# An antibody Fv meets the OriC-binding nucleoid-associated protein

Our target is the OriC-binding nucleoid-associated protein of the Enterobacteriaceae. The site we are looking at is mostly helical, with aromatic side chains set among charged and polar ones.

Here is the target sequence: MTVQDYLLKFRKISTLESLEKLFDHLNYTLTDNQEIINMYRAADHRRAELVSGGRLFDLGQVPKTVWRYVQ

And here is the starting antibody Fv: VH: QVQLVQSGAEVKKPGASVKVSCKASGYTFDLRAIHWVRQAPGQGLEWMGRIPPLSFFTKYAPRLQDRVTMTRDTSTSTVYMELSSLRSEDTAVYYCARFGNNYRGAYWGQGTTVTVSS VL: DVVMTQSPLSLPVTLGQPASISCKSSQSLVYSDGESQLHWFQQRPGQSPRRLIYKASSRDSGVPDRFSGSGSGTDFTLKISRVEAEDVGVYYCMQLVETPYTFGQGTRLEIK

Folding the sequences together gives this model.
Amino acid sequence: MTVQDYLLKFRKISTLESLEKLFDHLNYTLTDNQEIINMYRAADHRRAELVSGGRLFDLGQVPKTVWRYVQ
Amino acid sequence: QVQLVQSGAEVKKPGASVKVSCKASGYTFDLRAIHWVRQAPGQGLEWMGRIPPLSFFTKYAPRLQDRVTMTRDTSTSTVYMELSSLRSEDTAVYYCARFGNNYRGAYWGQGTTVTVSS
Amino acid sequence: DVVMTQSPLSLPVTLGQPASISCKSSQSLVYSDGESQLHWFQQRPGQSPRRLIYKASSRDSGVPDRFSGSGSGTDFTLKISRVEAEDVGVYYCMQLVETPYTFGQGTRLEIK
């Protein structure tokens, strides 16, 4: 699955608590490193969307000011 | 094949901080989150938190979140756990570990003894 | 927090006899995929923990087949069909369904 595919999966989730549960589940079920990397990138992106009041951003379009809140 | 190798034992005074390292080694670099678990003498296991190596999804146990910081250095395949404002009840063996939902997905470091005494 | 309760806490067993350890959770450990997120660990004296069982019933690589896990939801059991001297140690169950992840209190297995 691509970063976009994982992002669409994460976008079905509206709370940080539920996102963290799915993140952990994928983290200990995925076996391929590229899949894990793609999942990590999508999860961080979705977290950025949720901390921005649920605003959606295209991949690569999360503003730098938002990333300061995610870290 | 995968190993988690931790830094050596530490002796600290109350109020100090300790930073324990955990280095992943082996052919396959492990991208799963690293968990930290501690065990006080004669006691059970307590989960402290987890840190994924390439994500911002670090999570701490609520009991410790004001005193624990986990960081990573991907260039050396190393994660760190730092515990501040040490108390005597923080005396424990500290383990790093990873857990997976498959038959090759669980590894523990050798443990790091941290002793806090006045 | 999910409370994990083990029984017994102390388990003296005669060599060659079976042993059974119970673990109960304060809430269901079933994840949305239908699998119970319950692991069993063994800690031999002076050693790091070692995983025996993942997802309630799946045996880890290199774990002898005399170890078996069963149960789903909130009630889980680790069985050793014939206890050997090397099985001395403390056994922990752990839930991985929600943070903070939690362990049972441990069951100390001893040869009597």

Residues are numbered sequentially along each chain. At the outset, the heavy chain's CDR-H2 covers target F23 and Y40, CDR-H1 lies along target N27, N33 and I37, and CDR-H3 meets target Y28. The light chain reaches target K21, D24 and H25.

None of these antibodies has been made or assayed, so every structure and binding effect is a prediction. We compare each mutant with the parent, meaning the best design up to that point.

## The heavy-chain loops around target Y40

We begin with heavy-chain P53V, which is disfavored by the calculation. The proline rests against target Y40, whereas valine finds no lasting contact. CDR-H3 and CDR-L3 pick up contacts, but heavy-chain R32 and A33 lose their hydrogen bonds around target N27. Proline may help shape CDR-H2 so that the neighboring loop also sits well.

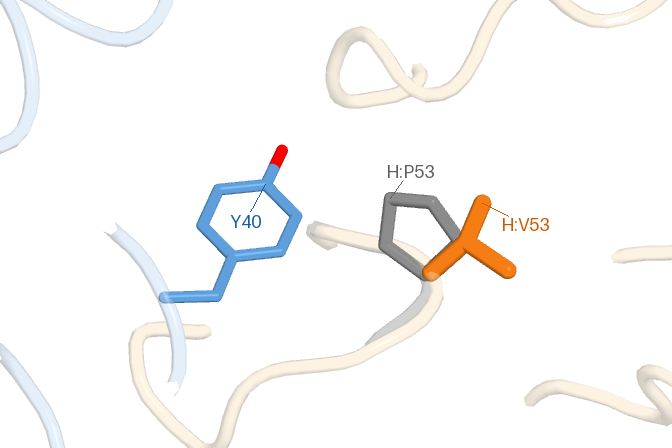
Heavy-chain P53V beside target Y40, with the old side chain gray, the new one orange and the target blue. The close-ups each come from a single predicted structure, whose polar contacts are dashed; the description keeps to bonds found in a majority of the models.

Heavy-chain L31Q, in CDR-H1, is also disfavored. Like leucine, glutamine lies against target N33 and I37 and hydrogen-bonds through its backbone to target Y40. The contacts therefore don't explain the result, though a polar amide may be a poorer neighbor for isoleucine.

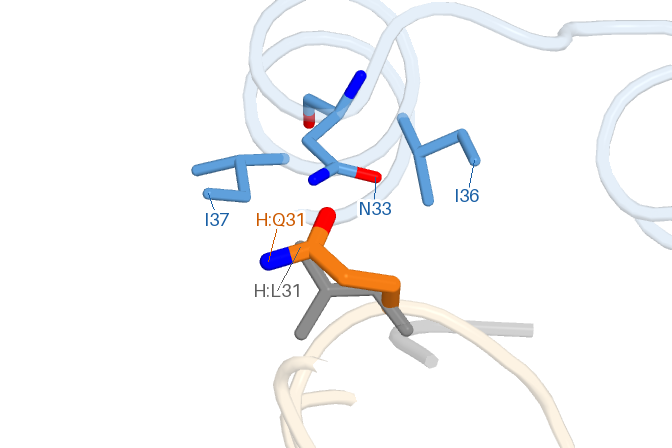
Heavy-chain L31Q with target N33, I36 and I37.

## The light chain at target H25

The calculation disfavors light-chain Y31Q. Both side chains touch target H25 from CDR-L1. Elsewhere, light-chain Q37 gains contact with target Y28, while heavy-chain A33 loses its backbone hydrogen bond to target N27. An aromatic ring plausibly offers the histidine a better surface than a flexible amide does.

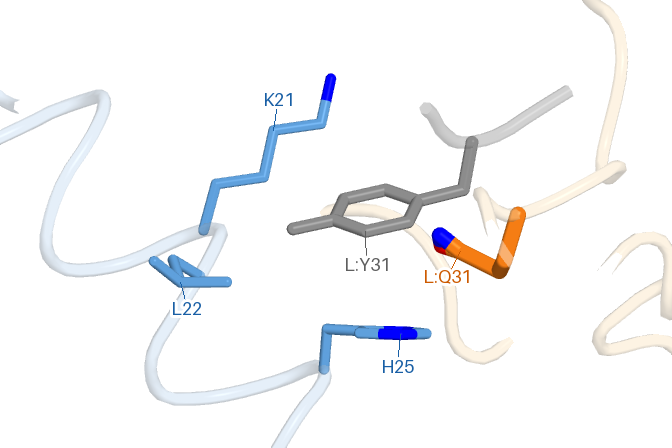
Light-chain Y31Q with target K21, L22 and H25.

## Polar and charged positions in CDR-H2 and CDR-L1

Next comes heavy-chain S55I, which is strongly disfavored. Serine tucks against target F23 and Y40 and hydrogen-bonds to target D44. With isoleucine, the complex cannot be modelled reliably. The likely trouble is a bulky, branched side chain with no hydroxyl in a spot suited to a small polar one.

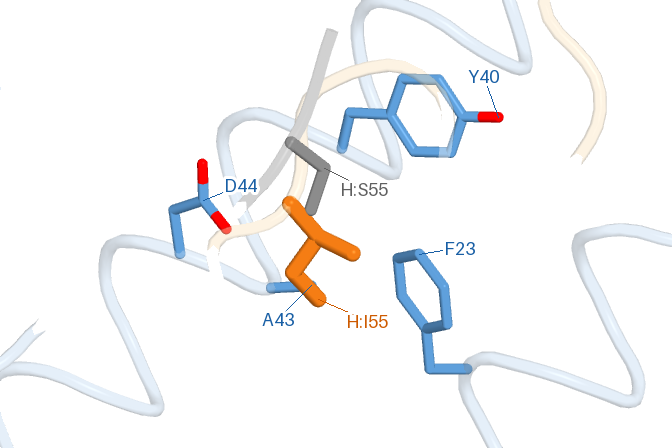
Heavy-chain S55I laid onto the parent's pose, with target F23, Y40, A43 and D44.

Heavy-chain R50K is heavily disfavored by the calculation. Arginine lies against target F23 and forms a salt bridge with target D24, while the lysine mutant has no dependable placement. Since lysine keeps the charge, we can infer that arginine's reach or its flat guanidinium group matters.

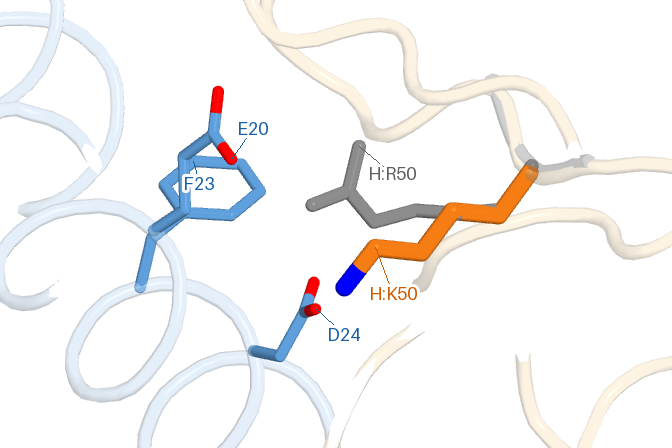
Heavy-chain R50K laid onto the parent's pose, with target E20, F23 and D24.

With heavy-chain K59S, the mutant is disfavored. Lysine forms a salt bridge with target E20. Serine, short and neutral, holds no steady contact, and the antibody docks differently. That suggests the charge pair helps set its orientation.

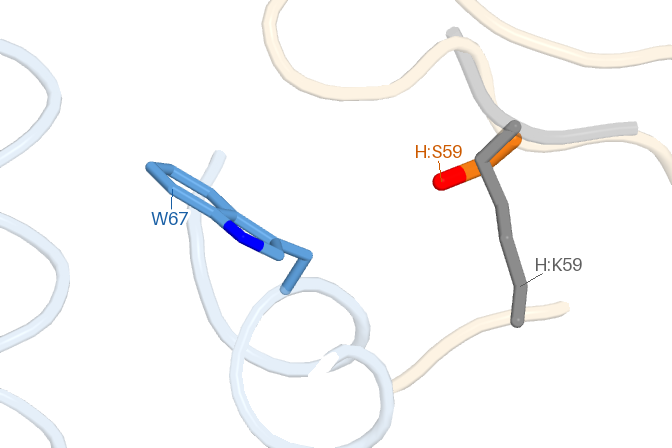
Heavy-chain K59S near target W67, with the parent laid onto the mutant's pose.

Over in CDR-L1, the calculation strongly disfavors light-chain D33T. The aspartate only grazes target H25, yet the threonine mutant yields no trustworthy arrangement. So faint a contact doesn't account for so large an effect.

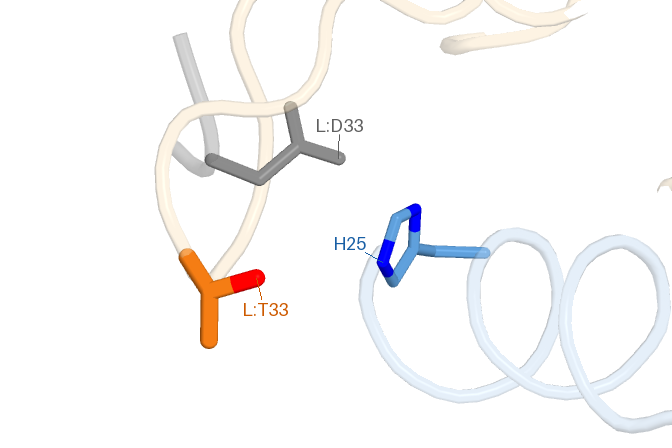
Light-chain D33T beside target H25.

Back in CDR-H2, heavy-chain K59N is disfavored. The salt bridge to target E20 disappears and the binding orientation changes, leaving asparagine just brushing target W67 and R68. As with serine, a neutral polar group seems unable to stand in for a long, positive side chain.

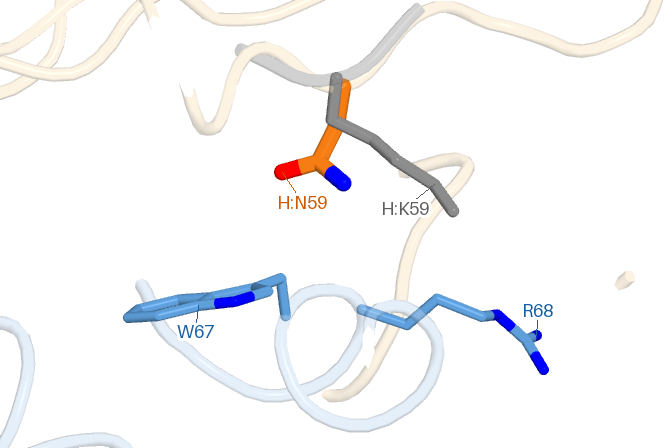
Heavy-chain K59N near target W67 and R68, with the parent laid onto the mutant's pose.

## The packing surface of CDR-H2 and its surroundings

Now take heavy-chain F57M, which is favored by the calculation. Phenylalanine contacts target L19, E20, F23, A43 and R47, and methionine keeps all but A43. In CDR-H3, heavy-chain N102 gains a hydrogen bond to the backbone of target Y28, and both it and heavy-chain Y103 meet target T31. Meanwhile, heavy-chain R32 gives up its hydrogen bonds to the backbone of target N27 and L30.

One reading is that a flexible hydrophobic side chain fills this spot while letting CDR-H3 settle closer. We carry F57M forward in the new parent.

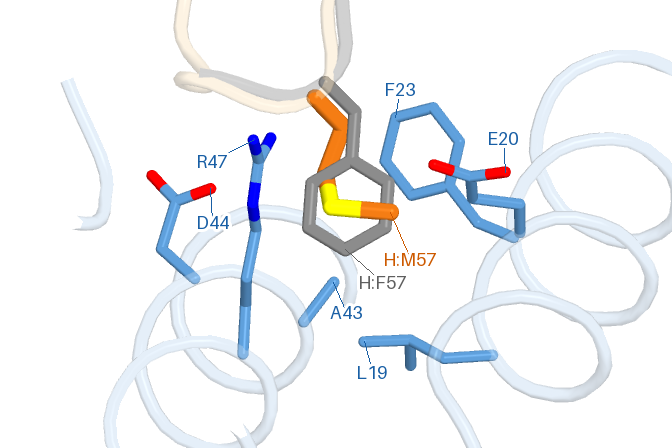
Heavy-chain F57M among target L19, E20, F23, A43, D44 and R47.

The calculation is essentially indifferent to heavy-chain L54F. Either side chain leans on target Y40, and farther away light-chain E98 loses its salt bridge to target K21. There seems to be room for a ring but no net reward, so the parent keeps leucine.

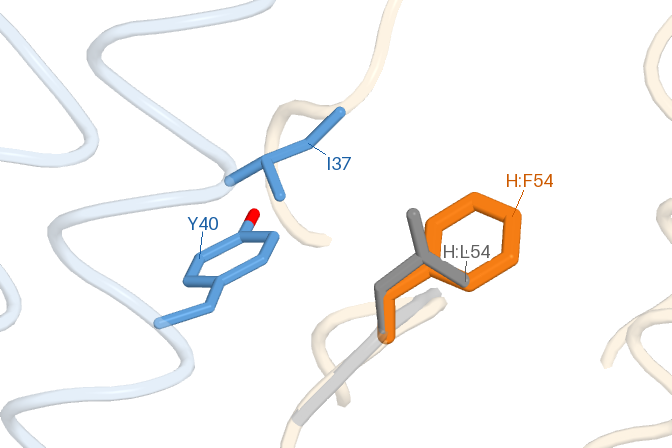
Heavy-chain L54F with target I37 and Y40.

Heavy-chain F29P, in CDR-H1, is strongly disfavored. In the parent, this residue touches target N33 and hydrogen-bonds to it through the backbone. The mutant's position on the target is uncertain. Proline restricts the backbone and lacks an amide hydrogen, either of which could upset this loop.

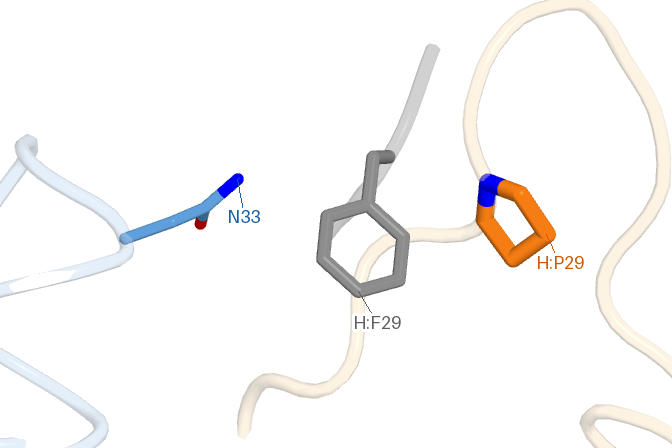
Heavy-chain F29P laid onto the parent's pose, beside target N33.

The substitution heavy-chain F56N comes out disfavored. Its backbone hydrogen bonds to target D44 and R47 survive, as does the packing against D44. What goes is the ring's contact with target W67, V70 and Q71. Apparently a large nonpolar side chain is valuable for reaching the target's C-terminal end.

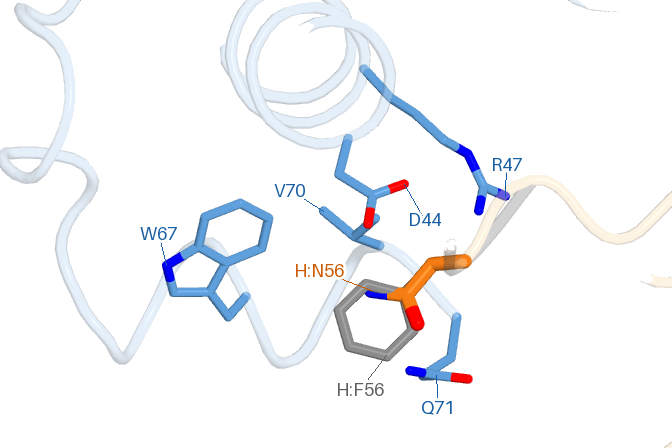
Heavy-chain F56N with target D44, R47, W67, V70 and Q71.

The calculation sharply disfavors heavy-chain K59H. The parent's lysine both lies against target E20 and pairs with its charge, whereas histidine gives no convincing complex. Histidine is shorter and mostly neutral, so, like serine and asparagine, it probably cannot sustain that salt bridge.

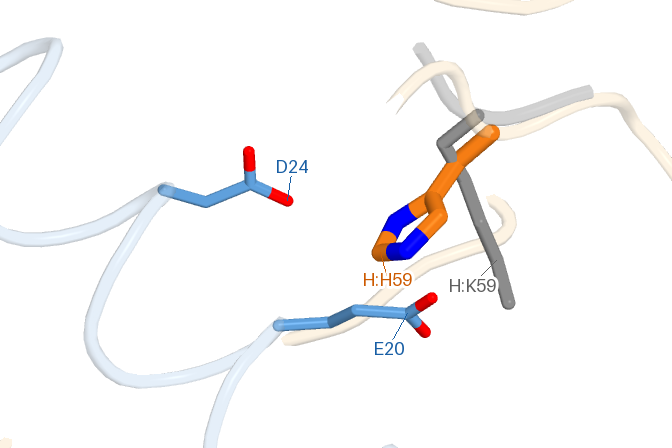
Heavy-chain K59H laid onto the parent's pose, with target E20 and D24.

Heavy-chain P52I is disfavored by a wide margin. Proline nestles against target F23 and Y40, and no reliable binding mode emerges with isoleucine. Being hydrophobic appears insufficient here: the compact ring, or the backbone shape it imposes, may be what fits.

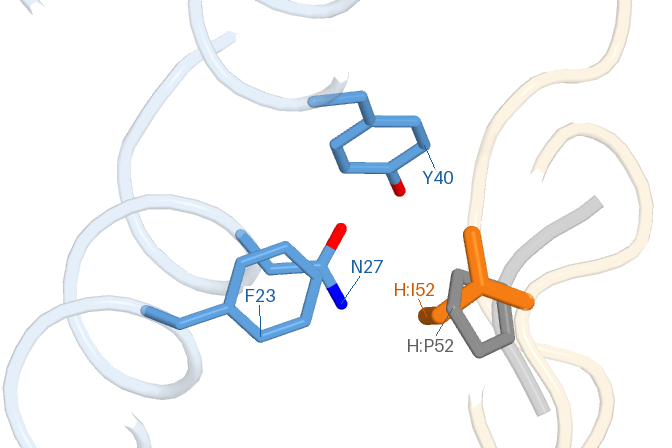
Heavy-chain P52I laid onto the parent's pose, with target F23, N27 and Y40.

## CDR-H3 and the light chain near target Y28

Turning to CDR-H3, the calculation favors heavy-chain G100S. Glycine and serine each make only glancing contact with target Y28. Elsewhere, light-chain Y31 gains contact with target K21, and heavy-chain N102 loses its packing against target T31.

These changes offer no clear explanation, although serine may steady the loop by allowing less backbone freedom than glycine. G100S joins F57M in the parent.

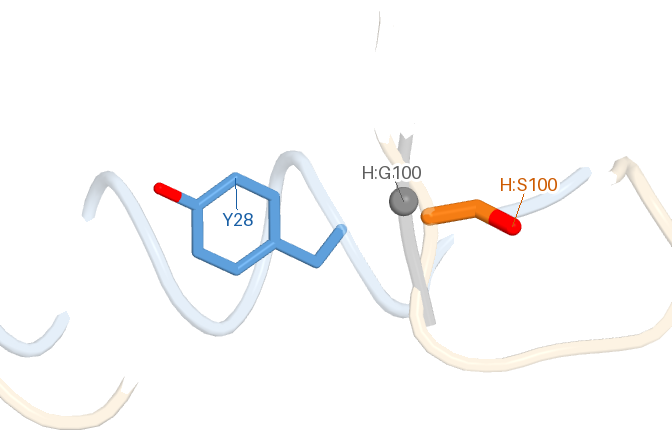
Heavy-chain G100S beside target Y28.

Light-chain Y101F, in CDR-L3, is neither favored nor disfavored. Tyrosine touches and hydrogen-bonds to target D24 and Y28. Phenylalanine retains only the packing against D24, and heavy-chain H35 also loses touch with target Y28. Perhaps the hydroxyl's bonds only just repay the cost of taking it out of water. The parent keeps tyrosine.

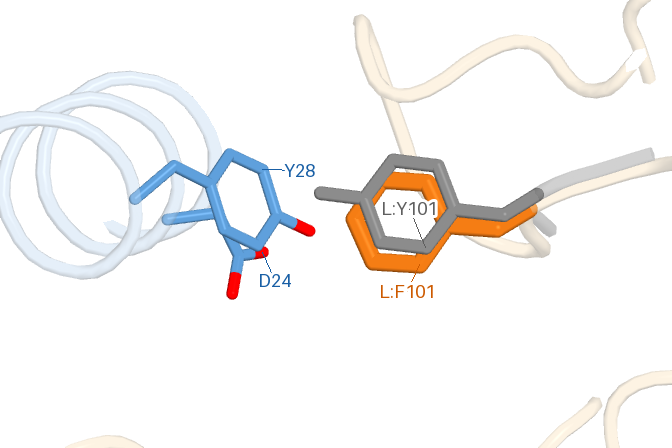
Light-chain Y101F with target D24 and Y28.

Light-chain Y31F comes out about level with the parent and is not carried forward. Both rings rest against target K21 and H25. Set beside the earlier glutamine mutant, this suggests that the ring matters more than its hydroxyl.

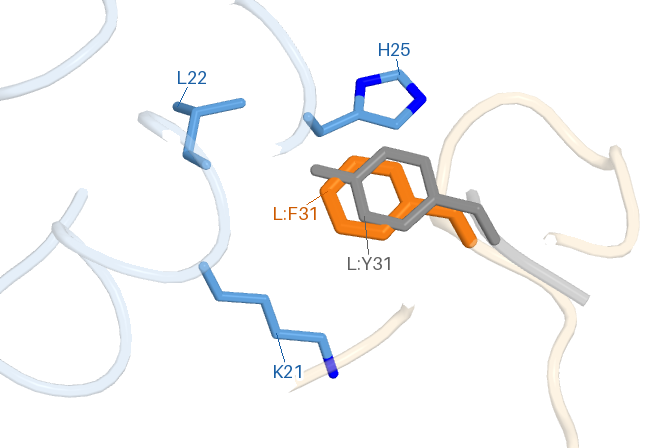
Light-chain Y31F with target K21, L22 and H25.

## The interface as a whole

The best design overall carries heavy-chain F57M and G100S. The calculation strongly favors it over the starting antibody, and its interface is predicted with confidence.

Here is its sequence: VH: QVQLVQSGAEVKKPGASVKVSCKASGYTFDLRAIHWVRQAPGQGLEWMGRIPPLSFMTKYAPRLQDRVTMTRDTSTSTVYMELSSLRSEDTAVYYCARFSNNYRGAYWGQGTTVTVSS VL: DVVMTQSPLSLPVTLGQPASISCKSSQSLVYSDGESQLHWFQQRPGQSPRRLIYKASSRDSGVPDRFSGSGSGTDFTLKISRVEAEDVGVYYCMQLVETPYTFGQGTRLEIK

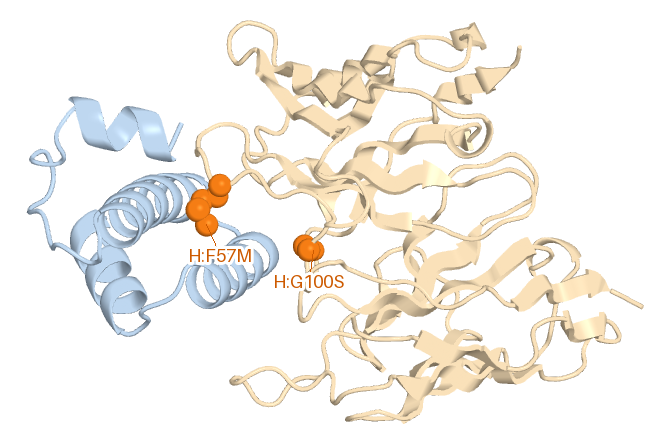
The final complex, with the target pale blue, the antibody pale orange and the side chains of heavy-chain F57M and G100S as orange spheres.

So what does this target want from a binder? The predictions favor an interface built around CDR-H2. Against target F23 and Y40, they prefer compact residues: prolines at heavy-chain 52 and 53, and a small hydrogen-bonding serine at heavy-chain 55 that reaches target D44. They also favor long, positive side chains opposite the target's acids, with heavy-chain R50 facing D24 and heavy-chain K59 facing E20.

Around that core, the predicted preference is for nonpolar surface: methionine over phenylalanine at heavy-chain 57, a ring at heavy-chain 56 toward target V70, leucine at heavy-chain 31 beside target I37, and a ring at light-chain 31 against target H25. Near target Y28, serine is preferred to glycine at heavy-chain 100. Phenylalanine is tolerated without gain at heavy-chain 54 and at light-chain 31 and 101.

The predictions argue against giving up the lysine that faces target E20, or trading the nonpolar contacts for polar amides. They weigh most heavily against isoleucine at heavy-chain 52 or 55, lysine at heavy-chain 50, histidine at heavy-chain 59, proline at heavy-chain 29, and threonine in place of light-chain D33, even though that aspartate hardly meets the target.